# Side-chain swaps in a minibinder against aq_1241

The binder covers a mixed surface on aq_1241, an uncharacterized protein from Aquifex aeolicus: a leucine-rich N-terminal helix, a helical patch of tyrosines and lysines, and a strand beside a partly basic loop. Structures and outcomes alike are computed, so every effect on binding is a plausible estimate rather than a measurement.

Target sequence: MKWIFLLLSLLIYSCQELPKKYQTPEGKKILEKYKKQYVKGVVILDDKLKEKIPKGERYLIIAVMKEGSSRPVAVLRVKNPDFPYRFKITGKHKIVPEDFIEGKLMLTARISKEPTAGFKRGDLYGFAQAQAGDEDVKILINQVFEEKEK

Starting 94-residue minibinder: SEDDFDNFDPDTPAALAKRKKIKDEMLEQVRNRPEARQQVRAMLEDPELELAFLIDSREQAMAQGGRDAYILSLAMNDFNQSEEYEELEEEIRQ

Backbone model:
């Protein structure tokens, strides 16, 4: 399957003009629904953890989950972040095509040496609850991830 | 069917390789095609056009179905957040 050719057809088909399907009342309603898919805020690092930030290359991973789900619908990754880090997450950052950034959300922010989906030992992290469309979410990174030991 | 999605591990070497290949092909197209660069420029100047493109590209991804839709969406997320794409956007903006 050659997905890239299909996407590039979309890239060039509306080079300078909004497609006609979005110029109708129905199309405008669709655009308005998608405009509401966002959350904005700031990631703050707890002062107690400043000495624990990995030296060298590091990543901030901000993940958005819908309430009741552990699978992120959207992920923002930042290389070598400065704190406080201001962010805006939109439909551009979605990783689950059929889901929307809507309703009650759980946001996680994680500082890691690796830009992986899973938490690694020594990762610094925090959580915040939010509502889609919130613009002043504060995520305090105040915890250190430790793998379970037997 | 949707059963494929339930059993799919996106972190296998094969899935990661496919995801990276798609991202790299998207970068190559923007880098080398004047039409793609013109589209990116138009979207930088018109947020509504960018939004329409986002919706259409996501719907095209969903039309692939199951695993392919998910891998493509991950690759598009990688592409949109890549340093390489941000550099291309800046070049196009100038």
């Amino acid at each position: 399957m050659k997905w890239i050719f299909l996407l590039l057809s979309l890239l060039i088909y509306s080079c300078q003009e909004l497609p006609k399907k979005y110029q109708t009342p129905e199309g405008k309603k669709i655009l308005e629904k998608y405009k509401k898919q966002y959350v904005k805020g700031v990631v703050i690092l707890d002062d107690k953890l400043k000495e624990k930030i990995p030296k060298g290359e590091r990543y901030l991973i901000i993940a958005v989950m819908k309430e009741g789900s552990s699978r992120p619908v959207a992920v923002l990754r930042v290389k070598n972040p400065d704190f406080p880090y201001r962010f805006k997450i939109t439909g551009k950052h979605k990783i689950v095509p059929e889901d929307f950034i809507e309703g009650k959300l759980m946001l996680t922010a994680r500082i890691s040496k690796e830009p992986t989906a899973g938490f690694k030992r020594g990762d610094l992290y925090g959580f915040a609850q939010a509502q889609a469309g919130d613009e002043d979410v504060k995520i305090l990174i105040n915890q250190v991830f430790e793998e379970k030991e037997k | 069917s949707e059963d494929d999605f339930d059993n799919f591990d996106p972190d296998t070497p094969a899935a990661l390789a496919k995801r990276k290949k798609i991202k790299d092909e998207m970068l190559e197209q923007v880098r080398n095609r004047p039409e793609a660069r013109q589209q990116v420029r138009a979207m930088l100047e018109d947020p509504e056009l960018e939004l329409a493109f986002l919706i259409d590209s996501r719907e095209q991804a969903m039309a692939q179905g199951g695993r392919d839709a998910y891998i493509l969406s991950l690759a598009m997320n990688d592409f949109n957040q890549s340093e390489e794409y941000e550099e291309l956007e800046e070049e196009i903006r100038q």

Each design applies swaps to the template, the best binder so far, and is compared with it.

## Design 1: E35F, S73L, Q81L

Binder Glu35 has no steady partner, Ser73 grazes target Ile95, and Gln81 hydrogen-bonds to the target backbone at Val75 and Arg77. The predicted verdict is unchanged binding, so the template stays. Phe35 brushes target Leu11, Leu73 covers Ile95 through Pro97, and Leu81 rests on Arg77 without hydrogen bonds. Added packing may offset the lost bonds.

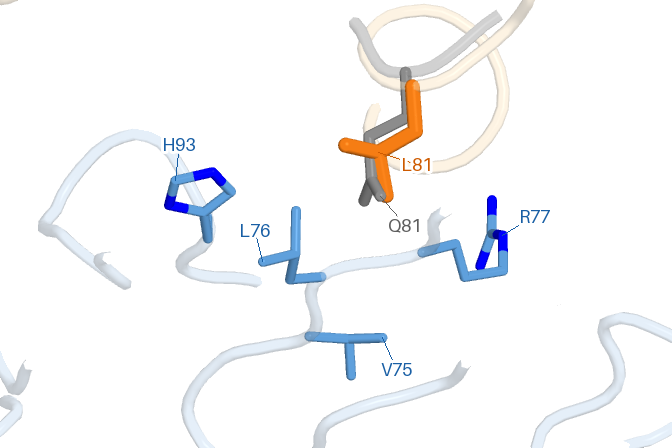
Q81L, with the old side chain gray, the new one orange, and target Val75, Leu76, Arg77 and His93 blue. Here and below, any dashes link polar atoms that lie close in one sampled model; the text goes by what most predictions agree on, which may be fewer bonds.

## Design 2: P47E

Binder Pro47, in helix 3, makes no lasting contact. With glutamate there, modelled binding holds steady. Glu47 only skims target Lys35, probably too lightly to matter.

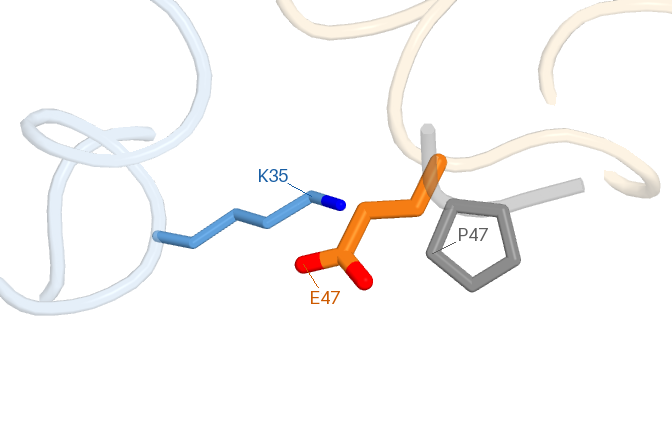
P47E near target Lys35.

## Design 3: F5E, L54D, I55F

Binder Phe5 lies against target Arg71, Leu54 against Lys92, and Ile55 against Tyr22 and Tyr34. With these swaps in place, the binder is predicted to bind far worse. The complex is too uncertain to read contacts from. Charging hydrophobic positions or crowding the tyrosines could be responsible.

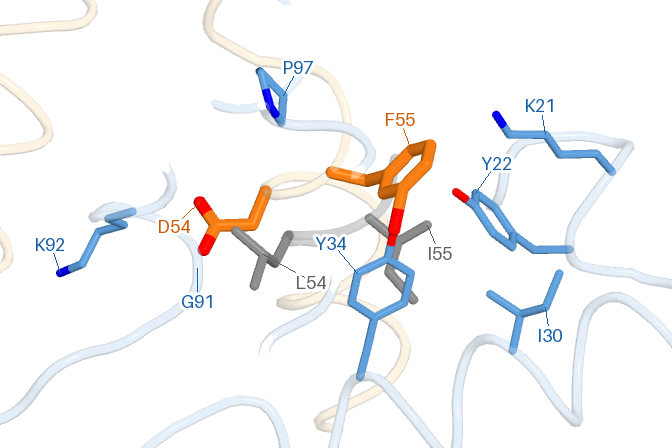
I55F and L54D with target Tyr22, Tyr34 and Lys92.

## Design 4: R19V, L49I, Q81V

Binder Arg19 sits near the like-charged target Arg77, Leu49 skims Gln16 through Pro19, and Gln81 bonds to the strand. The swaps are expected to disfavor complex formation. Val19 finds no partner, Ile49 meets target Cys15, Glu17 and Leu18, and Val81 hardly reaches the strand. The lost strand bonds may go uncompensated here.

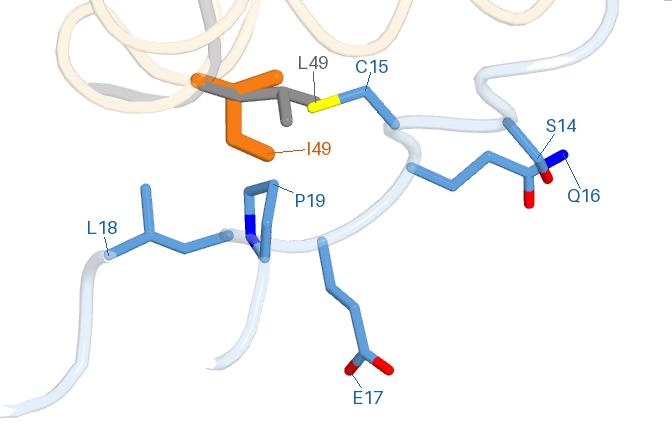
L49I beside target Ser14 through Pro19.

## Design 5: L74Y, Q81N

In binder helix 4, Leu74 grazes target Ile95, while Gln81 bonds to the Val75 and Arg77 backbone. The computed verdict is improved binding, and this becomes the template. Tyr74 settles against Ile95, and Asn81 keeps the strand bonds while also leaning on Arg77. Fuller packing or a shorter, less flexible amide could explain the gain.

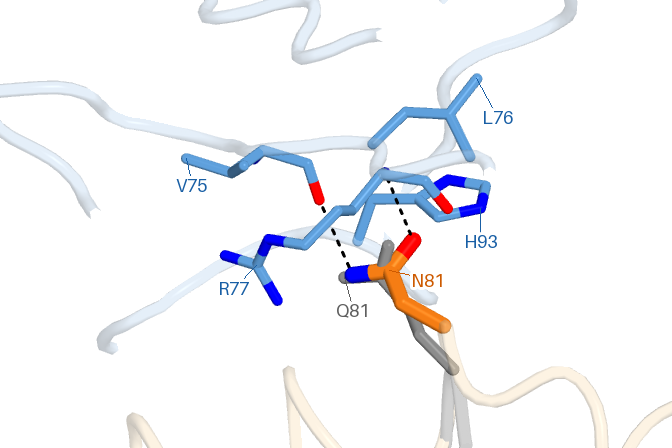
Q81N with target Val75, Leu76, Arg77 and His93.

## Design 6: D11H, I55N, Q60M

Binder Asp11 bonds to the target backbone at Ala117 and Gly118, Ile55 touches Tyr22 and Tyr34, and Gln60 skims the N-terminal helix. Binding holds level, per the model. In a shifted pose, His11 disengages, Asn55 hydrogen-bonds to those tyrosines, and Met60 meets target Leu6, Ser9 and Tyr13. Gains and losses may cancel.

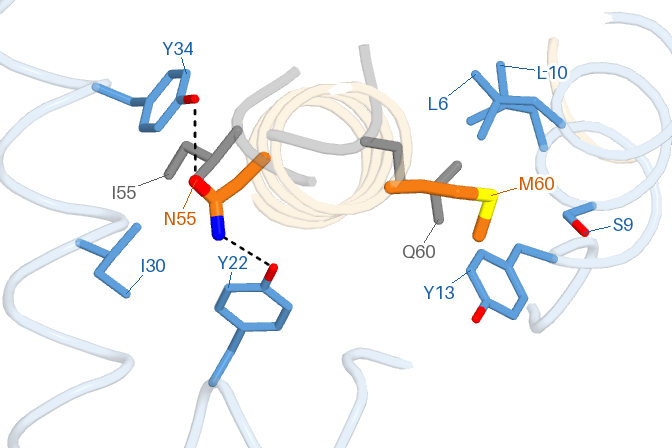
I55N and Q60M with target Leu6, Ser9, Tyr13, Tyr22 and Tyr34.

## Design 7: D56A

Binder Asp56, in helix 3, forms a salt bridge with target Lys21 and a hydrogen bond with Tyr22. With alanine in place, the binder is expected to bind worse. The pose moves, and Ala56 touches target Leu10 instead. A methyl group cannot replace the carboxylate's polar links, which probably help position this helix.

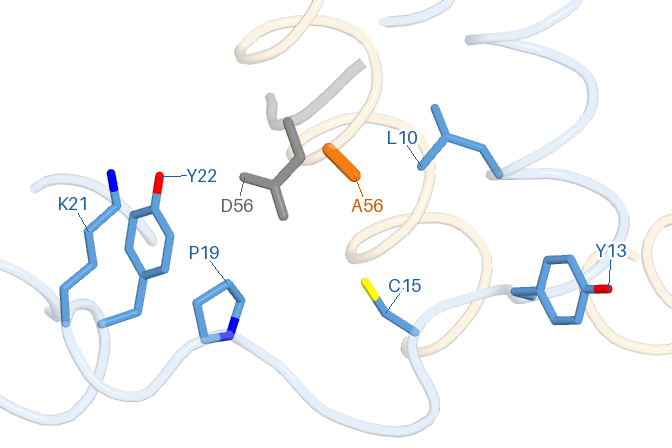
D56A with target Leu10, Tyr13, Lys21 and Tyr22.

## Design 8: D78E

Binder Asp78, in helix 4, forms a salt bridge with target Arg77. D78E is predicted to disfavor complex formation. Glu78 keeps the bridge and adds packing, so local contacts do not explain the drop. The extra length may disturb the fit elsewhere.

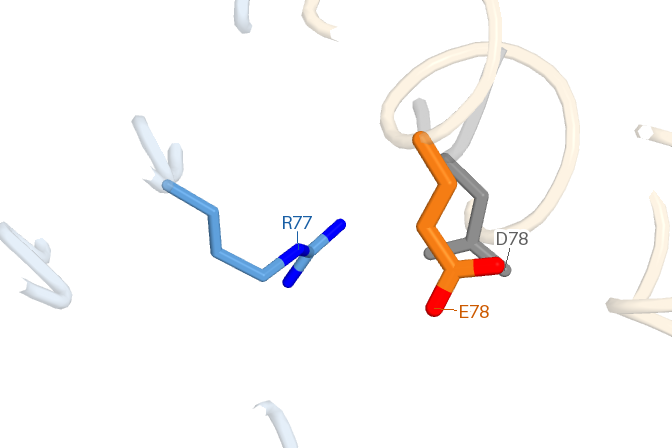
D78E beside target Arg77.

## Design 9: P10F, L51Y, Y74I

Binder Pro10 brushes target Ala117, Leu51 rests on Tyr34 and Lys35, and Tyr74 on Ile95. The modelled verdict is unchanged binding. Phe10 has no steady partner, while Tyr51 and Ile74 keep their predecessors' contacts, suggesting that both sites accept aliphatic or aromatic bulk.

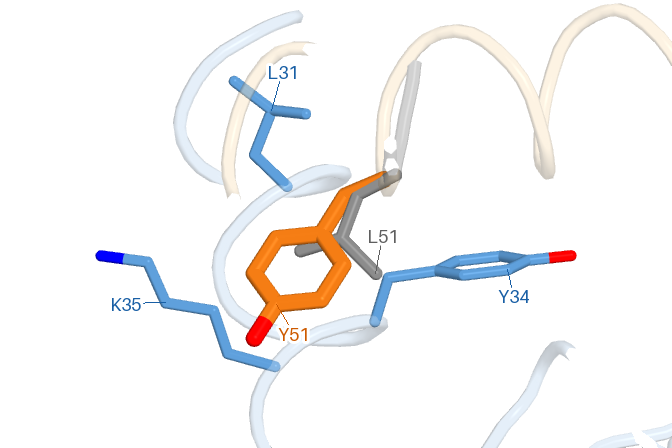
L51Y with target Leu31, Tyr34 and Lys35.

## Design 10: Q29M

Binder Gln29, in helix 1, lies against target Leu8. With methionine, binding probably drops, per the model. Met29 moves to target Leu7 and Leu10, while binder helix 3 loses contacts with Tyr22, Lys35 and Lys92. Those distant losses may outweigh the new hydrophobic packing.

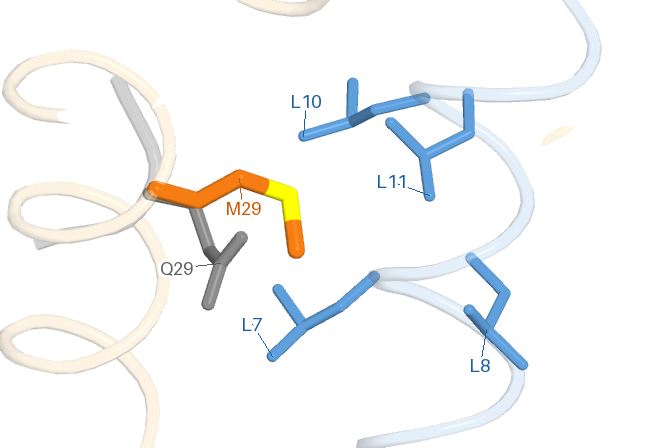
Q29M with target Leu7, Leu8, Leu10 and Leu11.

## Design 11: D6E, F53Y

Binder Asp6 forms a salt bridge with target Arg71, and Phe53 touches Leu10 and Leu11. With both swaps in place, the binder is predicted to bind about the same. Glu6 now bonds to Arg71 through backbone, and Tyr53 meets target Ser9, Leu10 and Tyr13. These conservative swaps seem to trade comparable contacts.

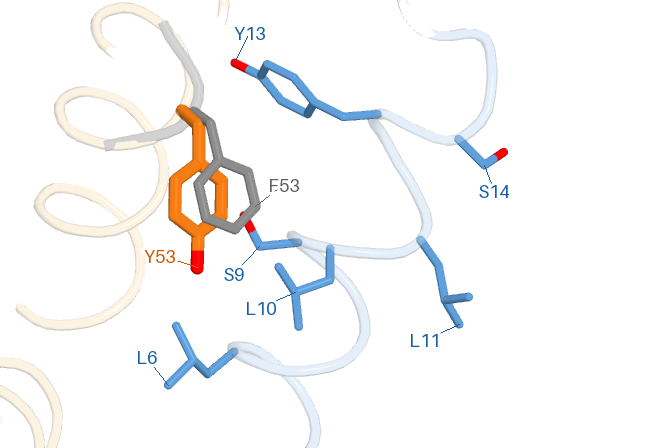
F53Y with target Ser9, Leu10, Leu11 and Tyr13.

## Design 12: D11F, S73N, N80V

Binder Asp11 bonds to the target backbone at Ala117 and Gly118, Ser73 touches Ile95, and Asn80 bonds to the Lys92 backbone. The swaps are computed to strongly disfavor complex formation. Phe11 spans target Val75, Arg77 and Pro115 through Ala117, Asn73 bonds to the Ile95 backbone, and Val80 merely touches Lys92. The pose shifts and binder Phe5 loses its partners, so the new contacts may displace a better arrangement.

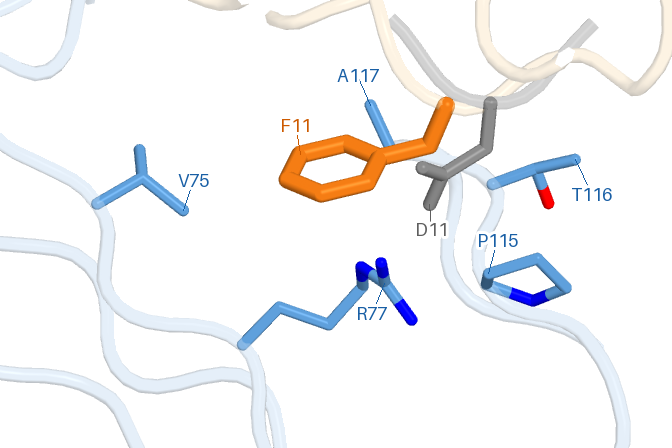
D11F, with the old binder laid onto the new pose, near target Val75, Arg77 and Pro115 through Ala117.

## Design 13: Y74D, N81Y

Binder Tyr74 covers target Ile95, and Asn81 bonds to the strand. After these swaps, modelled binding drops. In a shifted pose, Asp74 pairs with target Arg77, and Tyr81 leaves the strand bonds for the Lys92 backbone. The new polar links apparently fail to repay the lost packing and strand bonds.

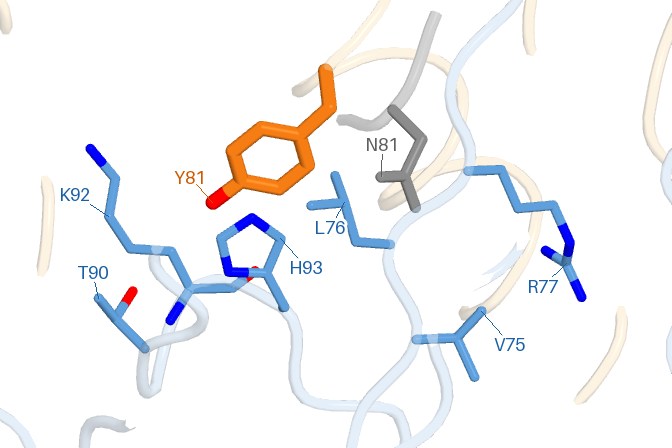
N81Y with target Val75, Leu76, Arg77, Lys92 and His93.

## Design 14: N81E

Binder Asn81 bonds to the backbone of target Val75 and Arg77. With glutamate in place, the binder is expected to bind worse. Glu81 retains the Arg77 bond but loses Val75. An amide both donates and accepts hydrogen bonds, whereas a carboxylate only accepts and is costly to desolvate, which may explain the drop.

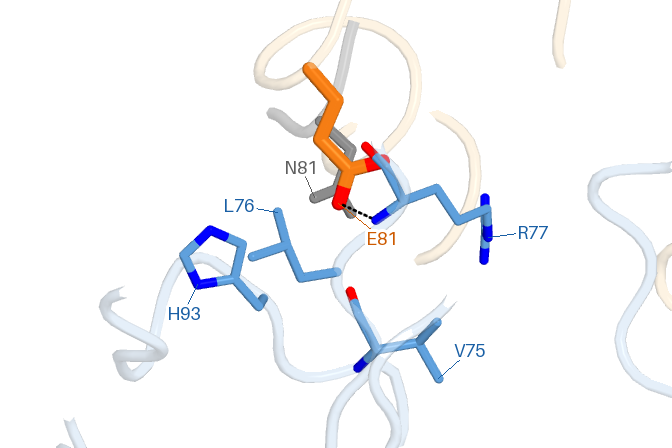
N81E with target Val75, Leu76, Arg77 and His93.

## Design 15: Q29L, A52L, S57L

Binder Gln29 touches target Leu8, Ala52 touches Tyr22, and Ser57 has no steady partner. The leucines are predicted to leave complex formation unaffected. Leu29 and Leu57 meet the target's N-terminal helix, and Leu52 meets Cys15 through Leu18. The pose shifts and binder Phe5 loses contacts, perhaps cancelling the added packing.

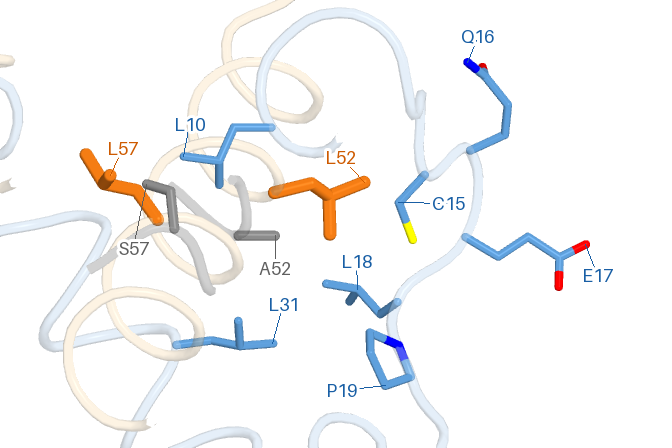
A52L and S57L with target Leu10 and Cys15 through Pro19.

## Design 16: D6E, N80Y, E86K

Binder Asp6 pairs with target Arg71, Asn80 bonds to the Lys92 backbone, and Glu86, in helix 5, is unengaged. The predicted verdict is improved binding, and all three swaps enter the template. Glu6 only grazes Arg71, Tyr80 lies against Lys92, and Lys86 bonds to the target's Arg77 backbone. The ring packing or the added strand bond may help, though neither is tested alone.

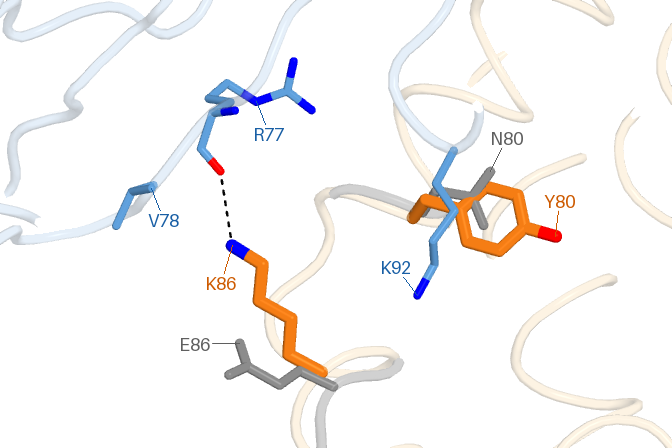
N80Y and E86K with target Arg77, Val78 and Lys92.

## Design 17: R58W

Binder Arg58, in helix 3, bonds to the backbone of target Lys92 and Lys94 and touches Glu98. With tryptophan, binding rises, per the model, and the swap is kept. Trp58 lies against Lys92, Lys94 and Pro97. Its broad ring plausibly suits the proline and the lysines' hydrocarbon stems, while removing a positive charge beside those lysines.

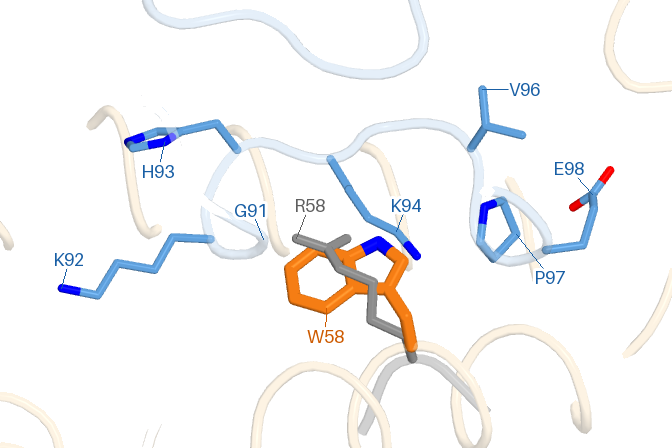
R58W with target Lys92, Lys94, Pro97 and Glu98.

## The resulting binder

Design 17 is the best overall, carrying D6E, R58W, L74Y, N80Y, Q81N and E86K. It is predicted to bind far better than the start, with a confidently modelled interface.

Final sequence: SEDDFENFDPDTPAALAKRKKIKDEMLEQVRNRPEARQQVRAMLEDPELELAFLIDSWEQAMAQGGRDAYILSYAMNDFYNSEEYKELEEEIRQ

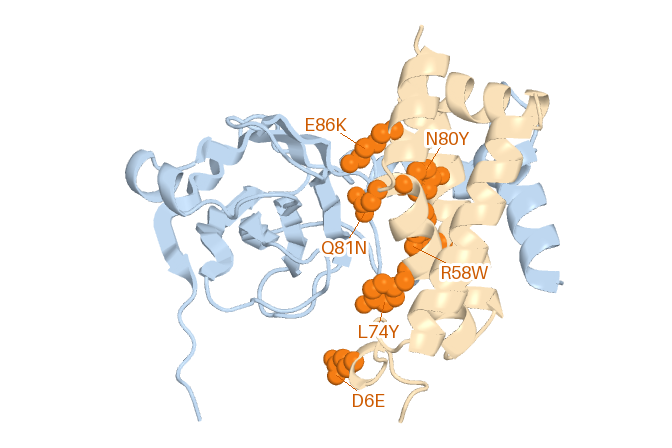
The whole final complex, with the target pale blue, the binder pale orange, and side chains that differ from the start as orange spheres.

## What this target wants

Along the target's Val75 to Arg77 strand, the predictions favor backbone hydrogen bonds from binder Asn77, Asn81 and Lys86, with a short acid at binder position 78 facing Arg77. Against the target's Lys92 to Pro97 loop, they favor broad packing from binder Trp58, Tyr74 and Tyr80, though only the tryptophan's benefit is isolated. Binder helix 3 is best modelled with Asp56 meeting target Lys21 and Tyr22, while its positions 51, 53 and 55 appear to allow some variety.

The predictions disfavor alanine at binder position 56, glutamate at 78 or 81, and probably methionine at 29. They also disfavor the combinations that put acids at packing positions 5, 54 or 74, or valine or tyrosine at 81, and strongly disfavor D11F with S73N and N80V. Extra hydrophobic contact with the target's N-terminal helix brings no predicted gain in these designs.